The target is the antibiotic biosynthesis monooxygenase from Pseudomonas.

Target sequence: MTIEQHLSCRARPGHEVATGTLLRRLAQVTRRAPGCLGCHLQAPSEATGAWRLTGLWISPEALWAASERPSPWLDELLREHCMTLRASTATLSRDARPAA

Starting nanobody (each chain is numbered sequentially): QVQLQESGGGTVQPGGSLKLSCSAAPEISSIIQAMGWFRQAPGQEREFVAGIILAVGSTYYADSVKGRFTISRDNAMNAVYLQMNSVKAEDTAVYYCAASPVGWGGVFSDEGAYWGQGTQVTVSS

Computed backbone of the complex, before any changes:
């Protein structure tokens, strides 16, 4: 059961570079975790104003195991740099067909 | 303001049962992705008991409670329950509810999660 997770972070004014640096580190660590199928970071657009991190996991068990370890970058984001933070997790269908 | 509210603690005899509840305040429910229970006995470090990934429903347990405790969630995904069966003296502790605003690593770190104030469970004959 493939899991997709999303994190959306709007940086406090003046914290855009620090936020981007920490999110890049979080993405790198996440990509190396066992069972991670991919993790990519999108910079804010003028329309969104928010960073967006998307991770894919082979199973809920892989996500849980990766989540048990402390993440000082995430802790710093929550305390110091984010004005707003939203997160979601969903299962993905394996029967979804790619466009030809 | 209280963001997580535990209830259901109390005294129970060995072999008995008890159900703990925890609800998340509306202001954090839009960002929490996982919830769980930890416990701390006097003089011990806080230890993981049980957890759930809210949207997926997958559950996880410490080895010491597997087969005896069950974590579950409500349909609105802003509350969790811990059903404690076949309790032992070693289960005596303050039980803390925790909720994480992100599903990435460090979900239940002291600095990256919301914590309740705790509810006492005492197993005594």
């Amino acid at each position: 059961m493939t899991i997709e997770q999303h994190l959306s972070c709007r940086a406090r004014p003046g914290h855009e570079v620090a936020t981007g640096t920490l999110l890049r580190r979080l993405a790198q660590v996440t990509r190396r975790a066992p069972g991670c199928l991919g993790c990519h970071l999108q910079a804010p657009s003028e329309a969104t104003g928010a960073w967006r991190l998307t991770g894919l996991w082979i199973s809920p068990e892989a996500l849980w195991a990766a989540s048990e370890r402390p993440s000082p970058w995430l802790d710093e984001l929550l305390r110091e740099h984010c004005m707003t933070l939203r997160a979601s997790t969903a299962t993905l269908s394996r029967d979804a067909r790619p466009a030809a | 303001q209280v963001q997580l509210q535990e209830s259901g603690g109390g005294t129970v005899q060995p072999g008995g049962s008890l159900k703990l509840s925890c609800s998340a305040a509306p202001e954090i429910s839009s960002i929490i992705q996982a919830m769980g229970w930890f416990r701390q006995a006097p003089g011990q470090e806080r230890e993981f008991v049980a957890g759930i990934i809210l949207a997926v429903g997958s559950t996880y347990y410490a080895d010491s409670v597997k087969g005896r405790f069950t974590i579950s969630r409500d349909n609105a995904m802003n509350a969790v329950y811990l059903q404690m069966n076949s309790v032992k003296a070693e289960d005596t502790a303050v039980y803390y509810c925790a909720a994480s605003p992100v599903g990435w690593g460090g979900v239940f770190s002291d600095e990256g999660a919301y914590w309740g104030q705790g509810t006492q469970v005492t197993v005594s004959s």

All structures and binding effects described here are computed predictions, not measurements.

## Step 1: G105L and F108Y

With G105L and F108Y in CDR3, the nanobody was predicted to engage the target less well than the starting design, which remained the template. Neither sequence settled into a reliable pose, so no contacts could account for the loss.

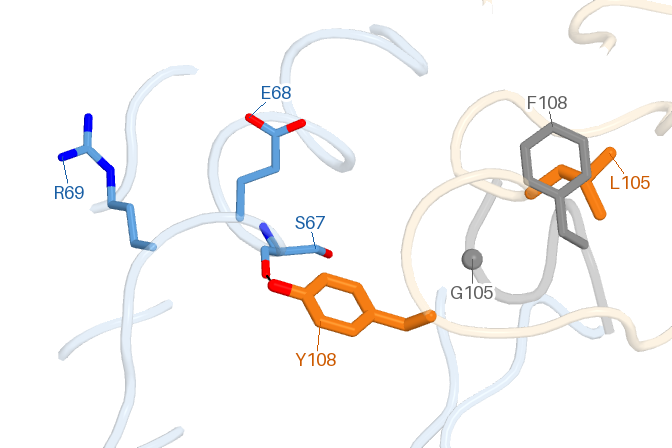
G105L and F108Y near target S67, E68 and R69, with the old binder overlaid on the new pose, old side chains gray, new ones orange and target residues blue. Only one of the repeated predictions is pictured each time, with dashes for its possible hydrogen bonds; the text follows the consensus of the predictions, so the two can differ.

## Step 2: A55Y

The predicted effect of A55Y was a decrease in binding. The large aromatic ring in CDR2 left the binding mode unresolved, and the mutation was dropped.

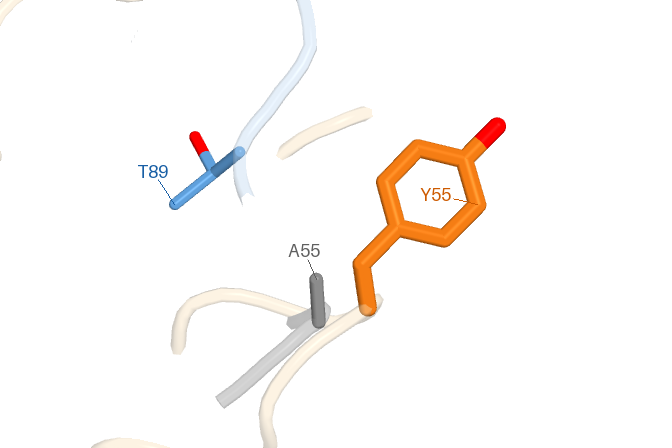
A55Y and target T89.

## Step 3: G112D

With G112D, the binder was expected to bind less tightly. This CDR3 mutation added negative charge and restricted the backbone, but without a dependable pose neither effect could be blamed. The glycine stayed.

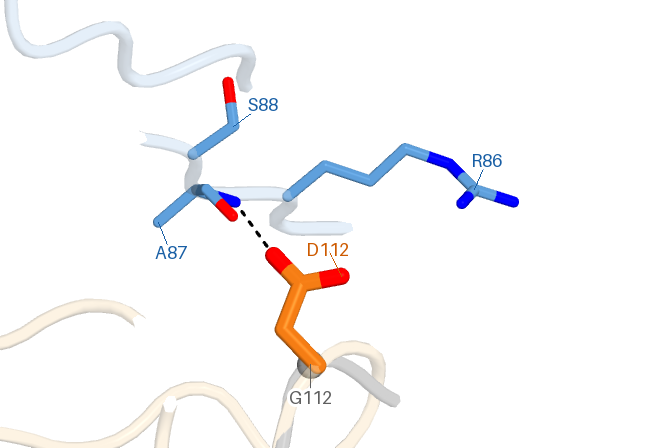
G112D with target R86, A87 and S88, the old binder overlaid on the new pose.

## Step 4: G105E

G105E was predicted to impair binding and was discarded. Placement on the target was still uncertain, leaving the CDR3 glutamate with no identifiable partner.

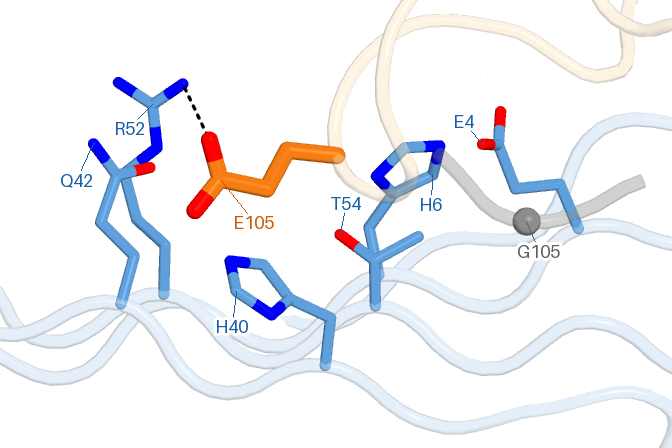
G105E with target residues including H6, H40 and R52, the old binder overlaid on the new pose.

## Step 5: P101E and E111R

With P101E and E111R in CDR3, modelled engagement was poorer than the template's. No trustworthy pose emerged, and the two charge changes could not be judged separately. Neither was kept.

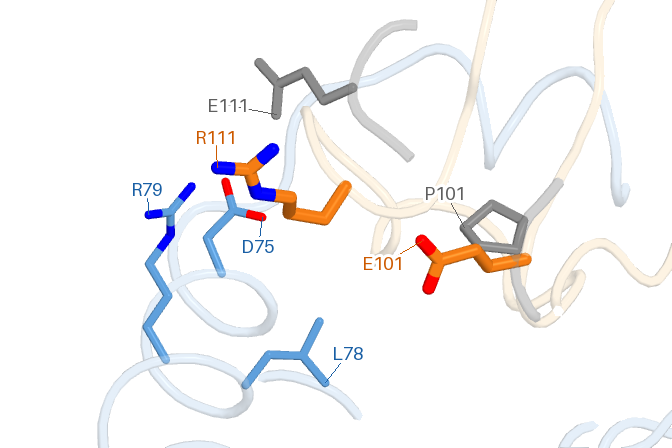
P101E and E111R with target D75, L78 and R79, the old binder overlaid on the new pose.

## Step 6: G103L

For G103L, the computed change was a large increase in binding, and this design became the template. Where the glycine version had no clear pose, L103 packed against target T89 and made a backbone hydrogen bond to target S67. A hydrophobic side chain spanning the space between strand and helix plausibly anchored CDR3, and replacing glycine may also have stiffened the loop.

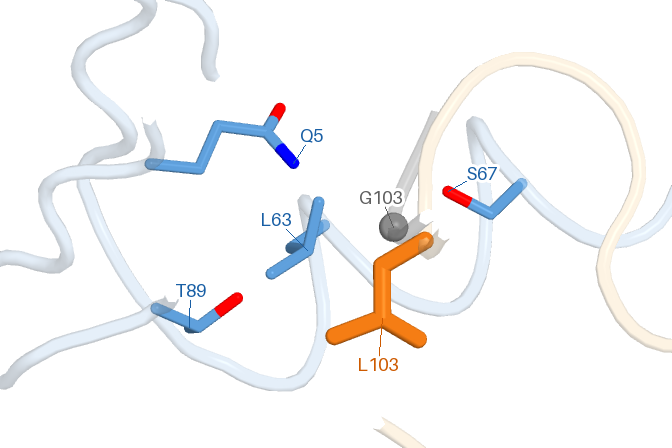
G103L among target Q5, L63, S67 and T89.

## Step 7: E111R

With E111R, the binder was expected to bind more tightly, and the mutation joined the template. In CDR3, E111 had rested against target D75 and R79, forming a salt bridge with the latter. R111 still touched R79, now bringing two positive charges together, while binder V56 gained contact with target I3. Losing a salt bridge would ordinarily be unfavorable, so the local contacts did not explain the predicted gain.

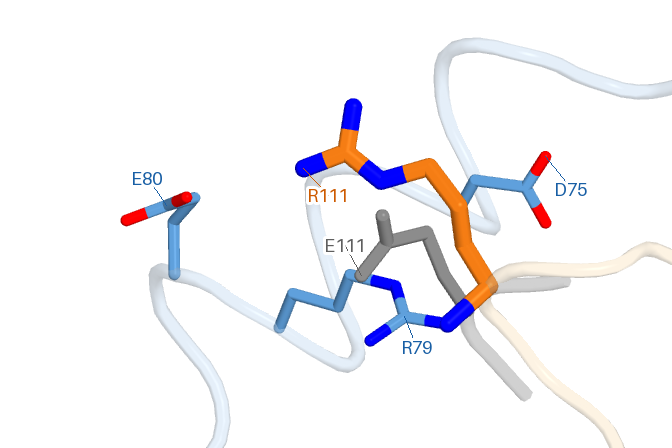
E111R beside target D75, R79 and E80.

## Step 8: L103T and R111Y

L103T with R111Y was predicted to weaken binding, and the template was unchanged. In the template, L103 packed against target L63 and T89, with its backbone hydrogen bond now going to target Q5. The smaller, polar threonine only grazed its surroundings. Y111 removed the like-charge pairing and lay against target L78 and R79.

The pose moved: binder I53 and V56 gained packing on the strand around target T89, but binder Q33 lost its hydrogen bonds to that residue and its contact with target S88. Loss of the leucine anchor was a plausible cause, although the tyrosine's share was unknown.

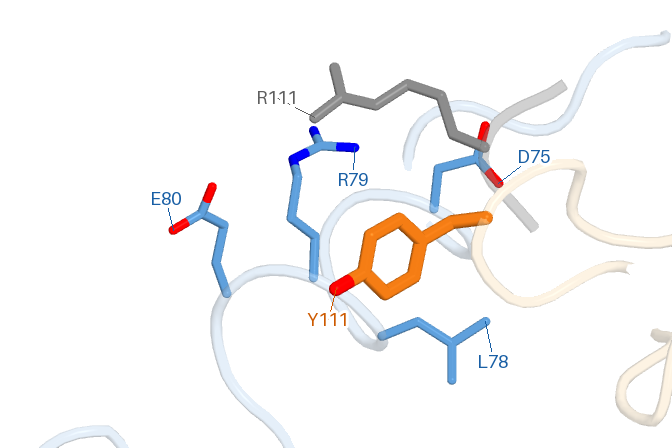
R111Y beside target D75, L78, R79 and E80.

## Step 9: G112E

With G112E in place, the target was predicted to be engaged less well, so the glycine was retained. G112 had made no lasting contact, whereas E112 reached target L78 and binder V102 picked up target L85. These added contacts did not explain the decline. Both acidic replacements at 112 had lost, suggesting that negative charge or reduced backbone freedom was unwelcome there.

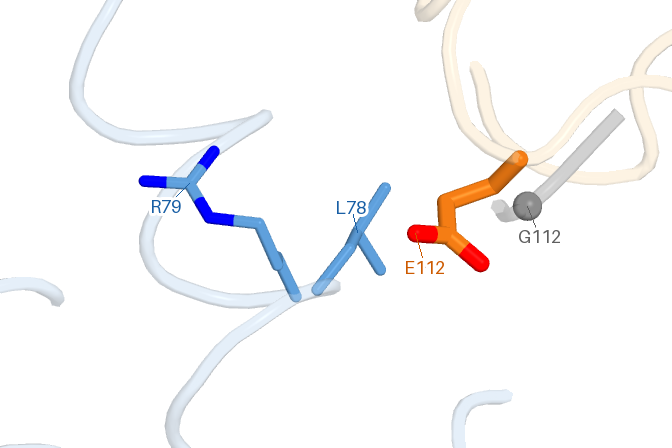
G112E near target L78 and R79, the old binder overlaid on the new pose.

## Step 10: V107K

The predicted change for V107K was an increase in binding, and it was carried forward. In CDR3, V107 had packed against target S67 and shared a backbone-to-backbone hydrogen bond with it. K107 preserved both, added packing on target W64, and hydrogen-bonded to the W64 backbone and to S67. Lysine likely suited this helix because its long aliphatic stem could lie along the surface while its amine reached oxygen acceptors. Binder W104 lost contact with target T54, apparently an affordable trade.

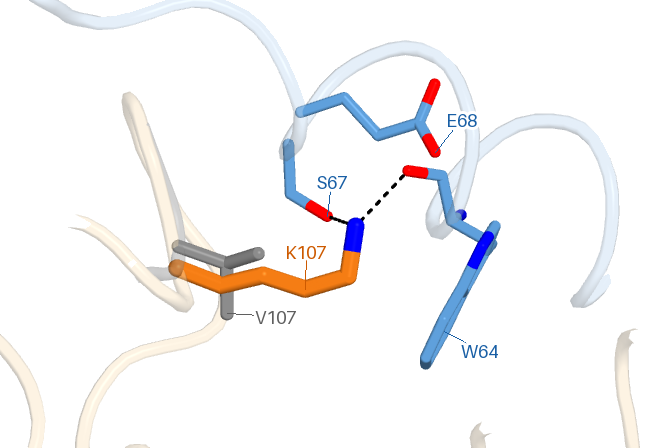
V107K against target W64, S67 and E68.

## Step 11: G105A and F108N

With G105A and F108N, the binder was expected to bind far less tightly, and both were rejected. G105 had skimmed target S67, the R69–S71 loop and L74, while F108 had packed against target W64. The double mutant had no reliable pose. Removing an aromatic partner of W64 or crowding the CDR3 turn with a methyl group could each have been responsible.

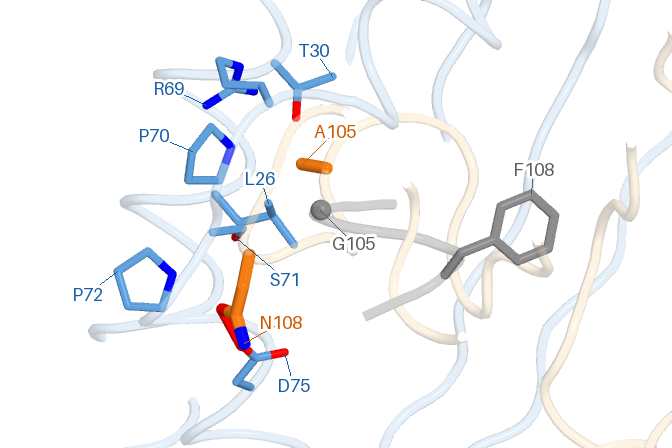
G105A and F108N with target residues including L26, T30, R69, P70 and S71.

## Step 12: V102I

V102I made little difference to predicted binding, and the template kept its valine. This CDR3 residue had only brushed target L7, L74, L85 and A87; isoleucine packed against target L78 and L85. The hydrophobic patch accommodated the extra carbon without evidently rewarding it.

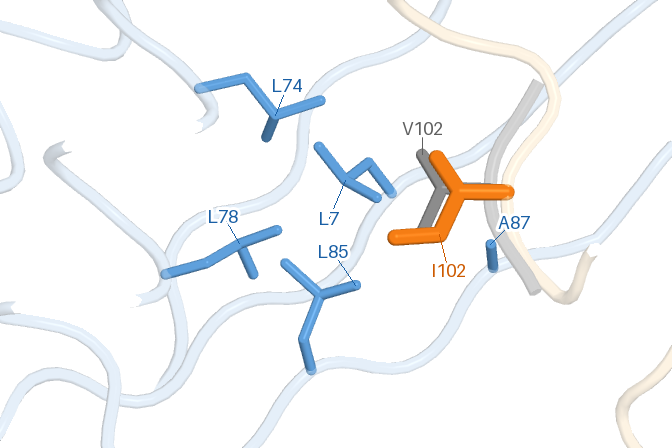
V102I among target L7, L74, L78, L85 and A87.

## Step 13: G105V and K107Q

With G105V and K107Q in place, predicted engagement was much poorer than the template's, and neither was adopted. V105 packed against target A66, where glycine had lightly touched the neighboring loop. Q107 kept the backbone pairing and packing with target S67, but lacked lysine's other hydrogen bonds and its contact with target W64.

Binder S109 gained a hydrogen bond to target D75, while in CDR2, V56 lost target I3 and S58 lost target P60. Both mutations may have contributed. Every design replacing G105 had fared worse, consistent with a turn that needs glycine, though only G105E had been tested alone.

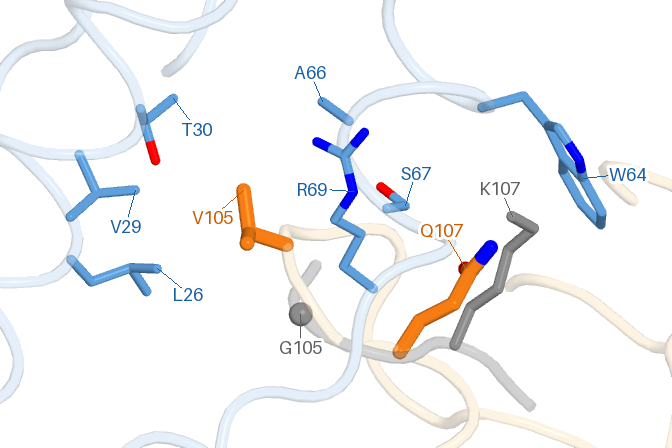
G105V and K107Q with target residues including W64, A66, S67 and R69.

## Step 14: G51F

The computed effect of G51F was a large decrease in binding, so it was discarded. This CDR2 glycine had scarcely touched target W64. Phenylalanine packed against it, but the pose shifted. Binder I53 and V102 gained packing, while binder Q33 lost a hydrogen bond to target T89, Y60 lost target E61, and L103 lost target L63. The glycine probably left room for W64, and filling that space displaced the binder.

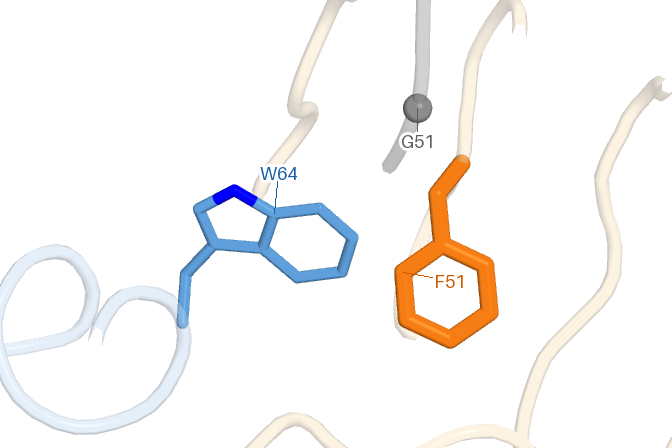
G51F against target W64.

## Step 15: A34V and G106S

With A34V and G106S, the binder was expected to bind less tightly, and the template stood. In CDR1, valine turned alanine's faint contact with target W64 into packing. In CDR3, G106 had formed backbone-to-backbone hydrogen bonds with target S67 and R69, and serine lost both.

Binder W104 gained target C39, but binder Q33 and K107 each lost a hydrogen bond, and L103 came off target T89. The backbone pairing may have required a conformation favored by glycine, although crowding by V34 could not be excluded.

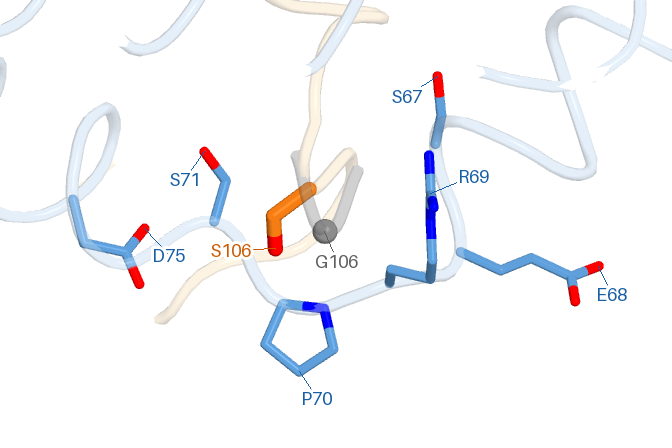
G106S beside target S67, E68, R69, P70, S71 and D75.

## Step 16: Y60F and P101R

Y60F with P101R was predicted to improve binding, and both were kept. In CDR2, Y60 had hydrogen-bonded to the backbone of target P60 and packed against target E61 and W64. F60 gave up that bond and packed against all three, suggesting that the ring mattered more than the hydroxyl. In CDR3, P101 had just brushed target A87, and R101 made similarly faint contact with target L85 and A87.

Binder W104 gained target G55, while binder Q33 lost a hydrogen bond to target T89. Neither mutation was tested alone, so the credit belonged to the pair.

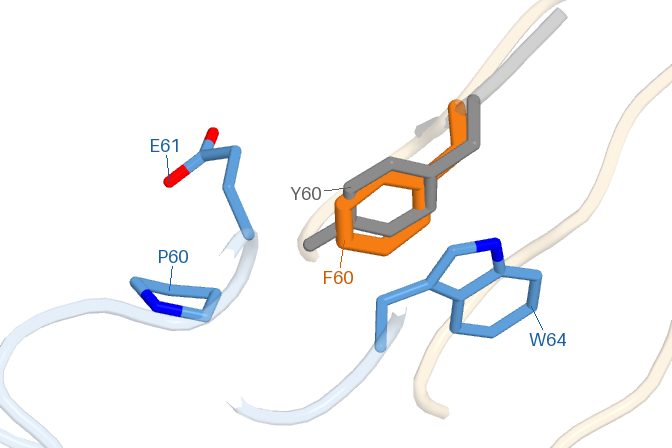
Y60F against target P60, E61 and W64.

## The final design and what the target wants

The best design carried Y60F, P101R, G103L, V107K and E111R. It had a confidently modelled interface and was predicted to bind far better than the start.

Final sequence: QVQLQESGGGTVQPGGSLKLSCSAAPEISSIIQAMGWFRQAPGQEREFVAGIILAVGSTFYADSVKGRFTISRDNAMNAVYLQMNSVKAEDTAVYYCAASRVLWGGKFSDRGAYWGQGTQVTVSS

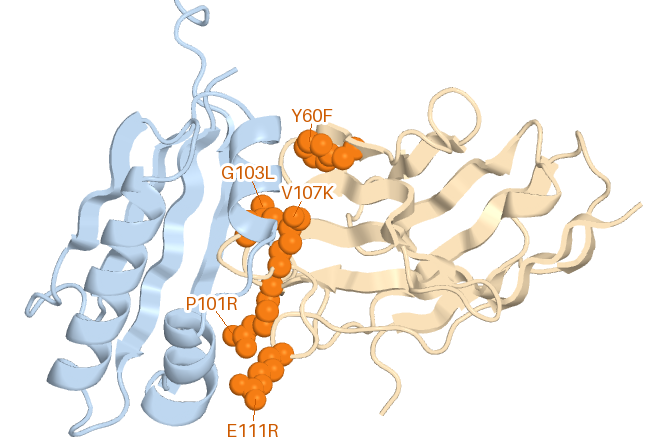
The whole final complex, with the target pale blue, the binder pale orange and side chains that differ from the start as orange spheres.

The predictions favored a hydrophobic anchor in CDR3: leucine at 103 against target L63 and T89, beside W104. That tryptophan, never varied, sat among target Q5, L7, L26, L53 and G55 and hydrogen-bonded to T30. Binder Q33 and V56 held the target strand from A87 to T91.

On the helix, the models favored surrounding target W64 with the hydrophobic binder residues F48, I53, F60 and F108, while leaving it room at G51. They also favored lysine at 107, which hydrogen-bonded to target W64 and S67 and, in the final model, formed a salt bridge with E68. Glycines at 105 and 106 appeared worth preserving, with G106 pairing with the backbone of target S67 and R69. Arginine outperformed glutamate at 111 for reasons that remained unclear.

The predictions argued against bulk at 51, acidic residues at 112 and, less conclusively, smaller polar replacements at 103 or 108. Added packing was a poor guide by itself, especially when it came at the expense of established contacts.